A minibinder against a Curtobacterium nuclear transport factor 2 family protein

Target sequence: MTLTMAPDSKVATLTQSAVHGWVERYLLAWRSNERAHIRALFAAEAEYHDGFHDAHWVGRERIVAGWLGRRDWQQGGWTFTWDVLSVSDTYAVIAGVANYRQHGSFGNIWTVHFDRSGRCHRLHIVSEPVSAHPRSES

Starting binder sequence: MSEEERIEREIDEAAEAILRIMERYRMPEDEVAFLNTAFENAVRVYERKARRGEPPAPAFFRLILRTLVELVEERGERVERRRR

Structure prediction before any mutation:
């Protein structure tokens, strides 16, 4: 049987493609720092946890404020490379490296829980400095 | 010991840690299937990048392994709480 799937805001099963799209929108928000882009990622009561930055925010508006409060880390430029390691029905694990010109490289492991609309309701980030062999970092 | 040999040992140690956690909490395999998939995909990504001469930094790969083991532990704790 062949099913025709139309776009639906009530996604019952999370897909690799949906997770990939969410991460790309995260990167857009990261580059733009537009409140609307950040807000679009998260459910109203979402939680954001990043122990390295001592970030523990409950509620979308607190997440927006906290996100914007960390903009100084982006000074001088940054990049993020990433892979989706696993996707279950509502949960994804993502691994990546954030390279900040002024702060060095950080390994990142994200666990992201999605609601039925495809918005994040809980993001947990483990991040640590990582380096292969820095010789001329300054 | 070469860095490749060290990485292979660390992969084996992480896999063994996951099995011990599953046994400790009496977890069925389907409780951690998505994390086991993440583990296997992390190894595949490492191997693919290493074949291209661009292996991920060892510190990053170790972080991935450690974090996945920790996520399995957290899952086991939740499973145990549901039984009580």
């Amino acid at each position: 049987m062949t099913l025709t799937m139309a776009p639906d805001s009530k996604v019952a099963t999370l897909t690799q493609s949906a997770v990939h799209g969410w991460v790309e929108r995260y990167l857009l928000a990261w580059r733009s720092n537009e409140r609307a882009h950040i807000r679009a990622l998260f459910a109203a009561e979402a939680e954001y946890h990043d122990g390295f930055h001592d970030a523990h925010w409950v509620g979308r508006e607190r997440i927006v404020a906290g996100w914007l409060g960390r903009r100084d880390w982006q000074q001088g430029g940054w990049t993020f490379t990433w892979d989706v390691l696993s996707v279950s029905d509502t949960y994804a694990v993502i691994a990546g490296v954030a390279n900040y010109r002024q702060h060095g490289s950080f390994g990142n492991i994200w666990t992201v829980h999605f609601d039925r609309s495809g918005r994040c309701h809980r993001l947990h980030i483990v991040s640590e400095p990582v380096s292969a062999h820095p010789r001329s970092e300054s | 010991m070469s860095e490749e040999e060290r990485i292979e040992r660390e992969i084996d140690e992480a896999a063994e840690a996951i099995l011990r956690i599953m046994e400790r909490y009496r977890m069925p395999e389907d409780e951690v299937a998505f994390l086991n998939t993440a583990f296997e995909n992390a190894v595949r990504v490492y191997e693919r990048k290493a074949r291209r001469g661009e292996p991920p930094a060892p510190a990053f790969f170790r972080l991935i392994l450690r974090t996945l083991v920790e996520l399995v532990e957290e899952r086991g704790e939740r499973v145990e709480r549901r039984r009580r």

The target was a nuclear transport factor 2 family protein from Curtobacterium, and the site lay mostly across its strands. In the 84-residue starting binder, helix 2 ran past target Asp83, Leu85, Ser86, Ser88 and Tyr91. Helix 3 covered target Ala95, Gly96, Val97, Gly107, Ile109, Val126 and Glu128, and reached Val130 in a loop. All structures and binding outcomes here were computed, not measured in the lab. Each design changed the working design, meaning the best binder so far, and was compared with it.

Ala38Glu/Ala59Ile replaced two binder alanines, which rested on target Leu85 and Val130 respectively. The pair was predicted to be strongly unfavorable for binding and was dropped. Glu38 hydrogen-bonded to target Ser86 and Tyr91, and Ile59 met target Glu128, but the binder shifted and its Phe34 lost contact with target Ser86, Ser88 and Tyr91. The added bulk may have unseated it, though neither change could be blamed individually.

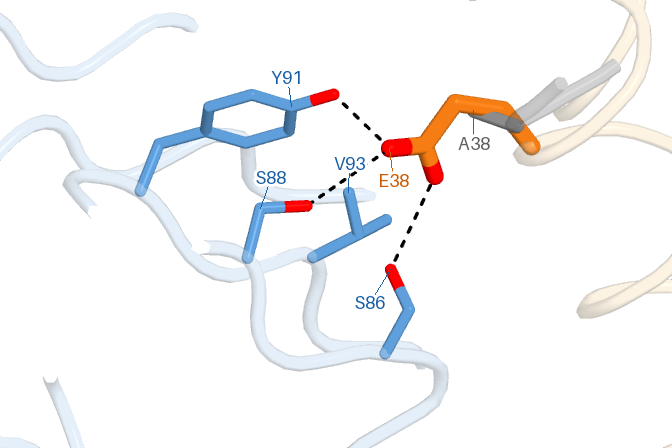
Ala38Glu near target Ser86, Ser88, Tyr91 and Val93, with the old binder overlaid on the new pose, the old side chain gray, the new one orange and target residues blue. The close-ups each come from a single predicted structure, whose polar contacts are dashed; the text goes by what most predictions agree on, which may be fewer bonds.

Phe34Thr changed a helix 2 residue that lay against target Ser88 and Tyr91 and made a backbone hydrogen bond to Ser86. The mutant looked like an improvement in predicted binding and became the working design. Thr34 kept all those contacts, while binder Ala38 gained target Val93 and binder Asn41 stopped packing against Leu85. A small polar side chain probably suited this serine-lined edge better than a large hydrophobic ring.

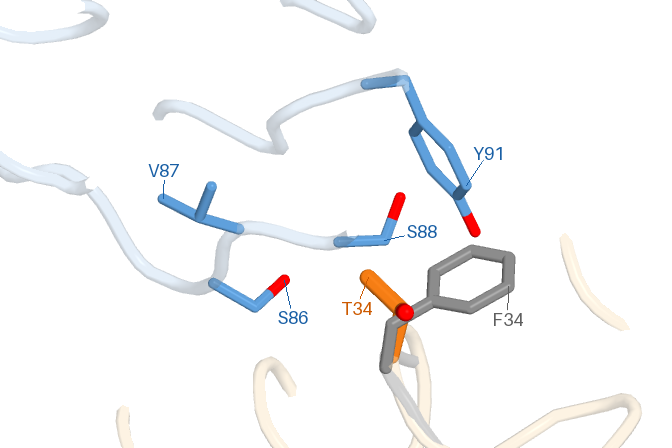
Phe34Thr beside target Ser86, Val87, Ser88 and Tyr91.

Phe60Asp/Leu63Pro altered helix 3, where Phe60 covered target Ala95, Gly96, Val97, Gly107 and Val130, and Leu63 sat on Gly107, Ile109 and Glu128. Modelling suggested much poorer binding, so the working design stood. In a shifted pose, Asp60 only grazed target Val97 and Val130, and Pro63 lay on Val130. Both changes were plausible causes, since a charge is costly to bury on a nonpolar patch and proline disrupts a helix's backbone hydrogen bonds.

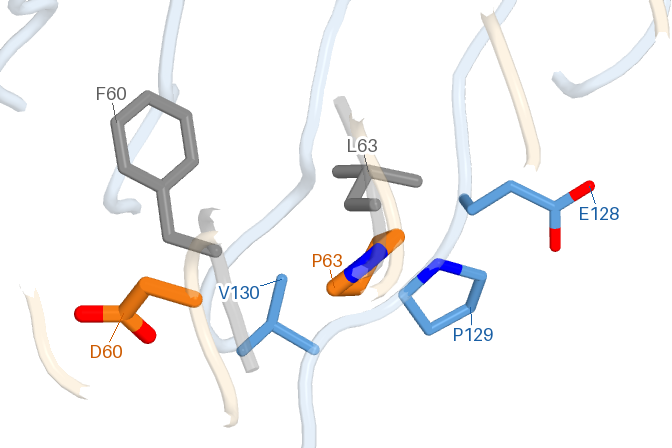
Phe60Asp/Leu63Pro near target Glu128, Pro129 and Val130, with the old binder overlaid on the new pose.

Ala38Met/Arg66Tyr replaced the alanine touching target Leu85 and Val93 and the arginine salt-bridged to target Glu128. For this variant, predicted affinity fell steeply, and neither change was kept. Met38 lay on target Ser86, Tyr66 found no stable partner, and binder Thr34 lost its contacts. Crowding at position 38, loss of the charge pair, or both could have been responsible.

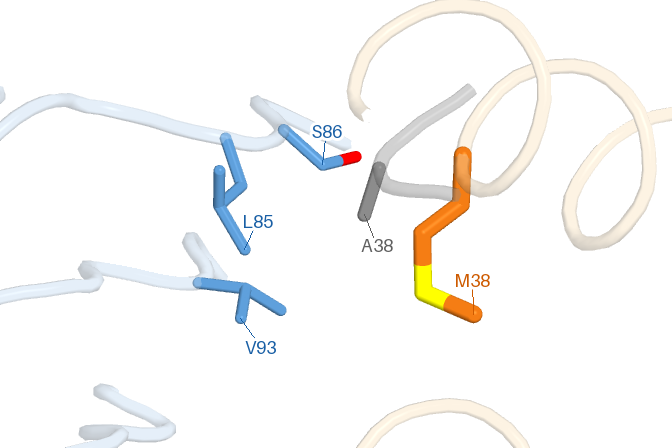
Ala38Met with target Leu85, Ser86 and Val93.

Ala42Leu enlarged another helix 2 alanine that rested on target Leu85. The predicted outcome was a large loss of affinity, so alanine stayed. Leu42 hardly reached Leu85, and the binder moved, taking its Ala59 off target Val130 and its Phe60 off Ala95 and Gly96. Binder Arg78 also came near the like-charged target Arg122. The helix apparently sat too close to the strand to accommodate leucine.

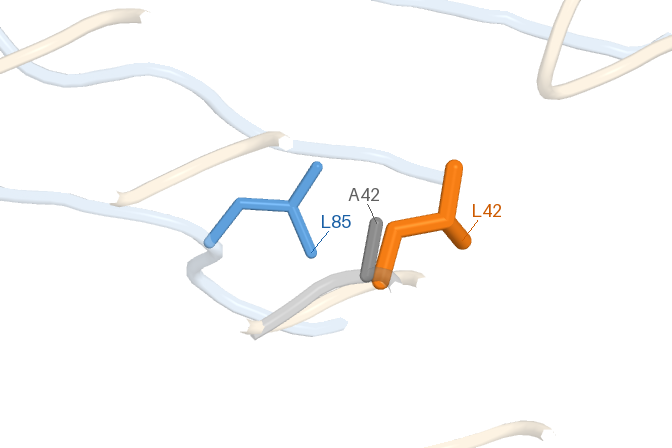
Ala42Leu with target Leu85.

Thr67Ser removed a methyl group from a helix 3 residue touching target Ile109 and Val126. The change was expected to lower affinity sharply and was discarded. Ser67 kept only Ile109, binder Phe60 and Ile64 lost target Ala95, and binder Ala59 lost Val130. The methyl likely filled a small hydrophobic space and helped seat the whole helix.

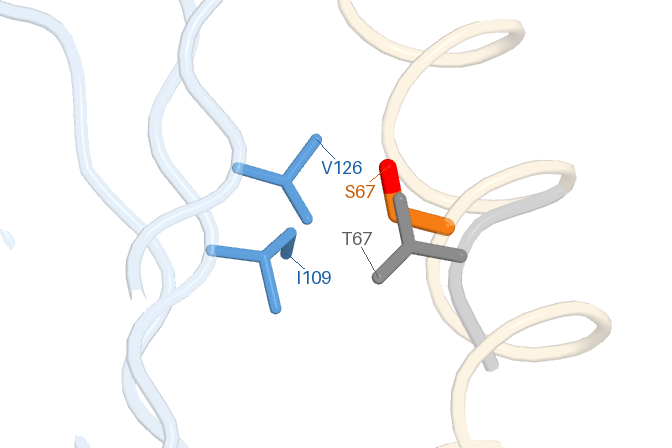
Thr67Ser with target Ile109 and Val126.

Ala59Gln/Phe60Trp changed the alanine on target Val130 and the ring over the target patch around Gly96. The pair was predicted to be roughly neutral for binding and was not adopted. Gln59 stayed on Val130, while Trp60 lay on target Ala95 and Val97 and hydrogen-bonded to the Gly96 backbone. The patch seemed to accept a larger ring, with the new bond perhaps offsetting the ring's lost packing on Gly107 and Val130.

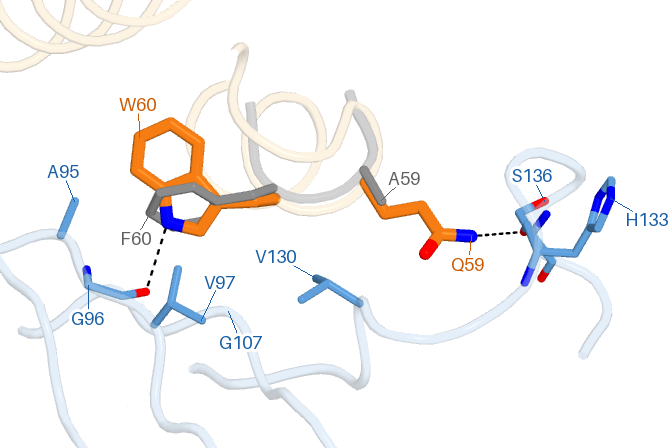
Ala59Gln/Phe60Trp with target residues including Ala95, Gly96, Val97, Gly107 and Val130.

Asp12Glu lengthened a helix 1 residue that had no consistent contact with the target. In the prediction, the mutant looked like a wash, and Asp12 was retained. Glu12 made no lasting contact either, so keeping the same charge away from the interface presumably mattered little.

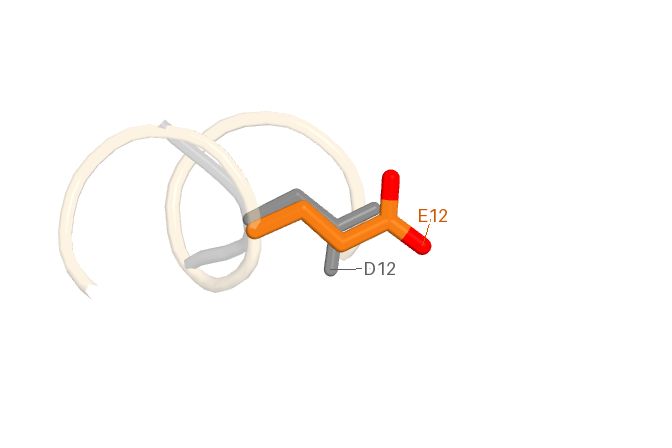
Asp12Glu, with no target residue near enough to draw.

Leu35Ala/Phe60Tyr shortened a leucine that only brushed target Tyr91 and Val93, and added a hydroxyl to the ring over target Gly96 and its neighbors. The calculation suggested far weaker binding, and the pair was set aside. Ala35 had no stable target contact, whereas Tyr60 kept the ring's packing and added a hydrogen bond to the Gly96 backbone. These contacts did not explain so large a drop.

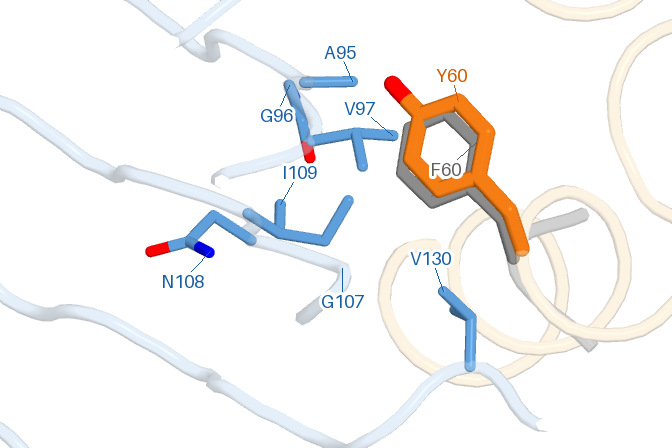
Phe60Tyr among target Ala95, Gly96, Val97, Gly107, Asn108, Ile109 and Val130.

Phe60Tyr was then made alone, at the ring covering target Ala95, Gly96, Val97, Gly107 and Val130. Computed affinity stayed about level with the working design, which kept phenylalanine. Tyr60 preserved the packing and hydrogen-bonded to the target backbone at Ala95 and Gly96, perhaps only repaying the cost of taking its hydroxyl out of water. This pointed to Leu35Ala as the damaging change in the previous pair, possibly because Leu35 supported the binder's own fold.

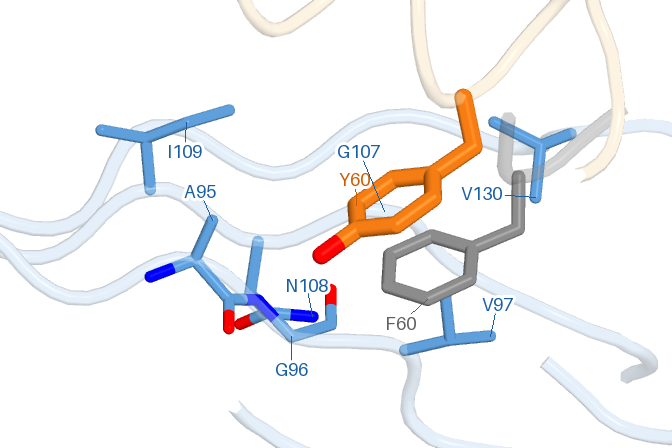
Phe60Tyr with target Ala95 to Val97, Gly107 to Ile109, and Val130.

Leu68Tyr replaced a helix 3 leucine in marginal contact with target Val93. A large loss of affinity was predicted, and leucine stayed. The variant could not be placed on the target with confidence, leaving no reliable contacts to interpret. One possibility was that the bulky, more polar ring disturbed packing between the binder's helices.

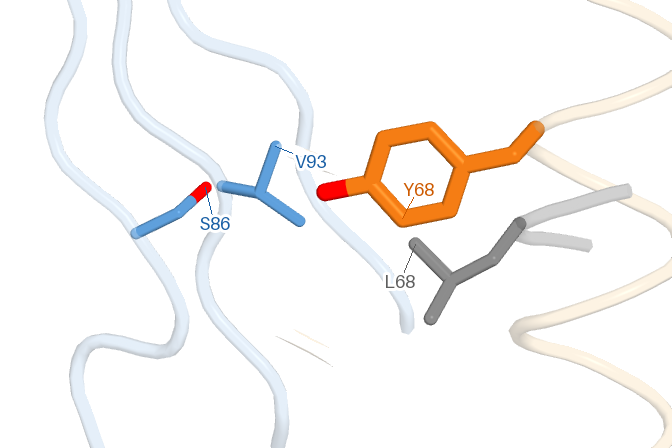
Leu68Tyr with target Ser86 and Val93.

Lys49Arg/Leu63His changed a lysine that by now only skimmed target Asp83, and the leucine on target Gly107, Ile109 and Glu128. Together they were expected to lower affinity greatly and were not carried forward. Arg49 formed a salt bridge with Asp83, but His63 moved to target Val130, the pose shifted, and binder Phe60 and Ile64 left target Ala95. Proline at 63 had ended up in the same place, suggesting that leucine's hydrophobic fit held the helix in position, although neither replacement was tested alone.

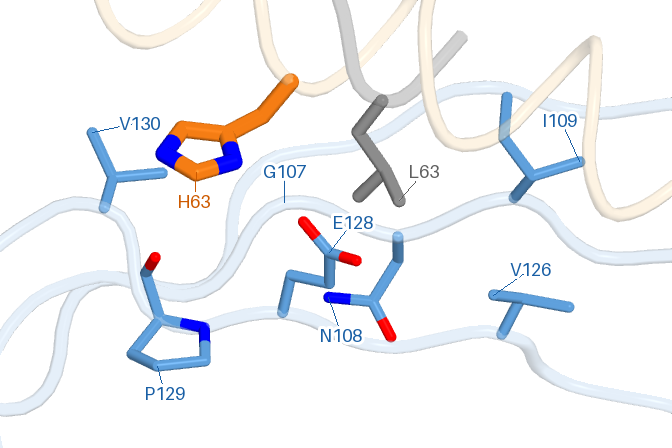
Leu63His with target residues including Gly107, Ile109, Val126, Glu128 and Val130.

Glu54Asp/Pro56Ser changed a binder loop residue and a proline early in helix 3, neither in steady contact with the target. The pair was predicted to be favorable for binding and joined Phe34Thr in the working design. Ser56 now touched target Val130. Along helix 2, binder Glu31 hydrogen-bonded to target Tyr91, and binder Asn41 and Val45 packed against target Leu85 and Asp83 respectively, while binder Ala38 lost Val93 and Ala42 lost Leu85. The altered turn may have let both helices settle better, but the two contributions could not be separated.

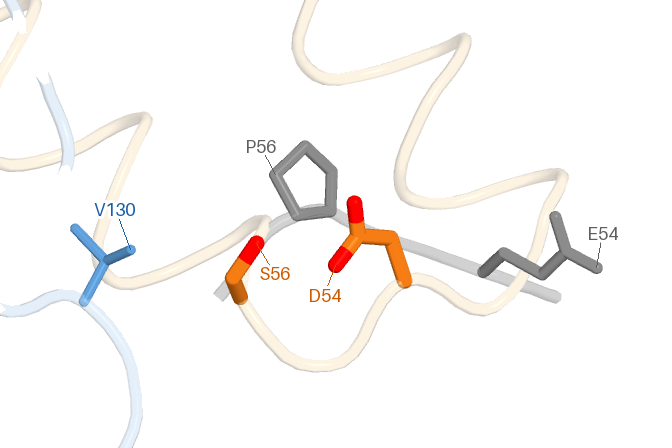
Glu54Asp/Pro56Ser with target Val130, the old binder overlaid on the new pose.

Ala59Glu/Leu71His replaced the alanine on target Val130 and a leucine lightly touching target Val93 and Thr111. As modelled, the mutant looked like a step backward, and it was dropped. Glu59 kept Val130 and hydrogen-bonded to target Ser131, and His71 lay against target Tyr91. However, binder Thr34 lost target Ser86 and Tyr91, and binder Thr37 lost Ser86. The new helix 3 contacts may have come at the expense of helix 2.

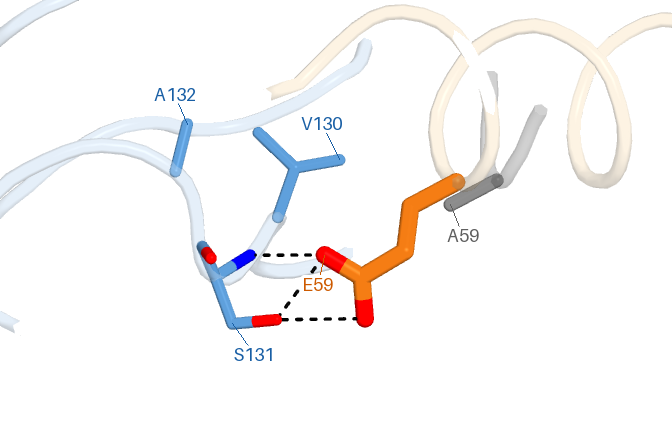
Ala59Glu beside target Val130, Ser131 and Ala132.

Ala59Lys/Phe60Tyr changed the same alanine on target Val130 and the ring on target Ala95, Gly96, Val97 and Gly107. The prediction suggested essentially unchanged binding, so the working design stood. Lys59 remained on Val130, and Tyr60 again kept its packing and bonded to the Ala95 and Gly96 backbone. Lysine's flexible chain could presumably touch the valine while leaving its charge in water.

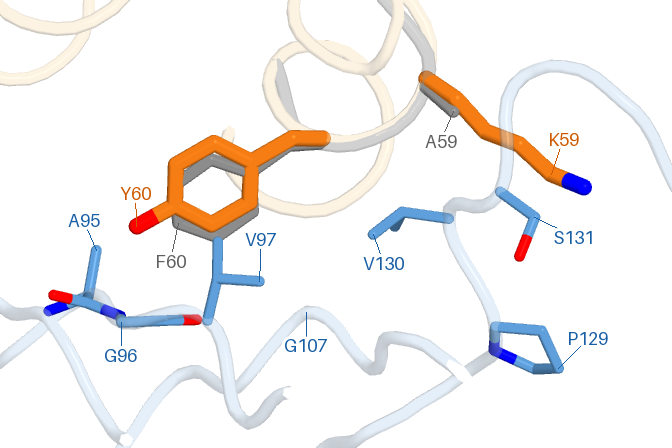
Ala59Lys/Phe60Tyr with target Ala95 to Val97, Gly107, and Pro129 to Ser131.

Ala59Leu put a larger hydrophobic residue in place of the alanine on target Val130. Predicted affinity fell far below that of the working design, and the change was rejected. Leu59 still touched Val130, but binder Phe60 lost target Gly107. Since glutamine and lysine had been tolerated in paired changes, branching nearer the backbone may have mattered more than size, though the contacts did not fully explain the loss.

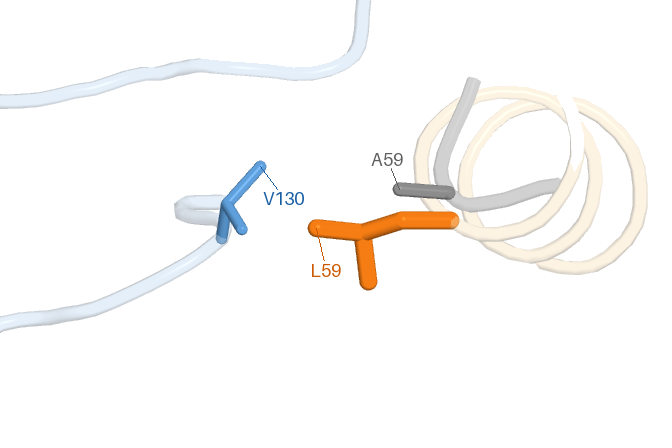
Ala59Leu with target Val130, the old binder overlaid on the new pose.

The best design overall carried Phe34Thr/Glu54Asp/Pro56Ser. It was predicted to bind far better than the starting binder, and its interface was modelled with confidence.

Final binder sequence: MSEEERIEREIDEAAEAILRIMERYRMPEDEVATLNTAFENAVRVYERKARRGDPSAPAFFRLILRTLVELVEERGERVERRRR

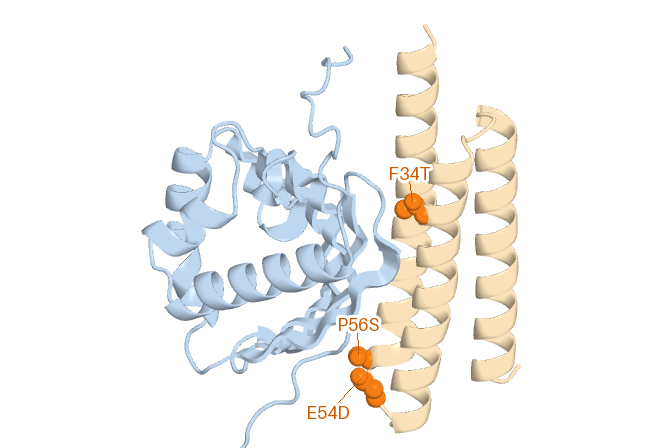
The whole final complex, with the target pale blue, the binder pale orange and the side chains changed from the start as orange spheres.

The predictions favored a binder with two helices lying close against the target's strands. On helix 3, that meant an aromatic ring at 60 over the patch around target Gly96, where tyrosine or tryptophan brought no clear advantage over phenylalanine. It also meant nonpolar packing from binder Leu63, Ile64 and the Thr67 methyl around target Ile109, with binder Arg66 paired to target Glu128. Near target Val130, alanine was sufficient at binder position 59, and Asp54 with Ser56 was preferred to the original turn.

On helix 2, the predictions favored threonine over phenylalanine at 34, beside target Ser86, Ser88 and Tyr91, and small residues at 38 and 42 near target Leu85. The final model also had hydrogen bonds from binder Glu31 to target Tyr91 and from binder Asn41 to the Leu85 backbone, plus a salt bridge from binder Arg48 to target Asp83. The predictions argued against leucine at binder positions 42 or 59, serine at 67, tyrosine at 68 and probably alanine at 35. From paired changes only, they also cautioned against bulk at 38, aspartate at 60, and replacing Leu63, Arg66 or Leu71. Extra hydrogen bonds or salt bridges gave no predicted benefit when existing packing was lost along the way.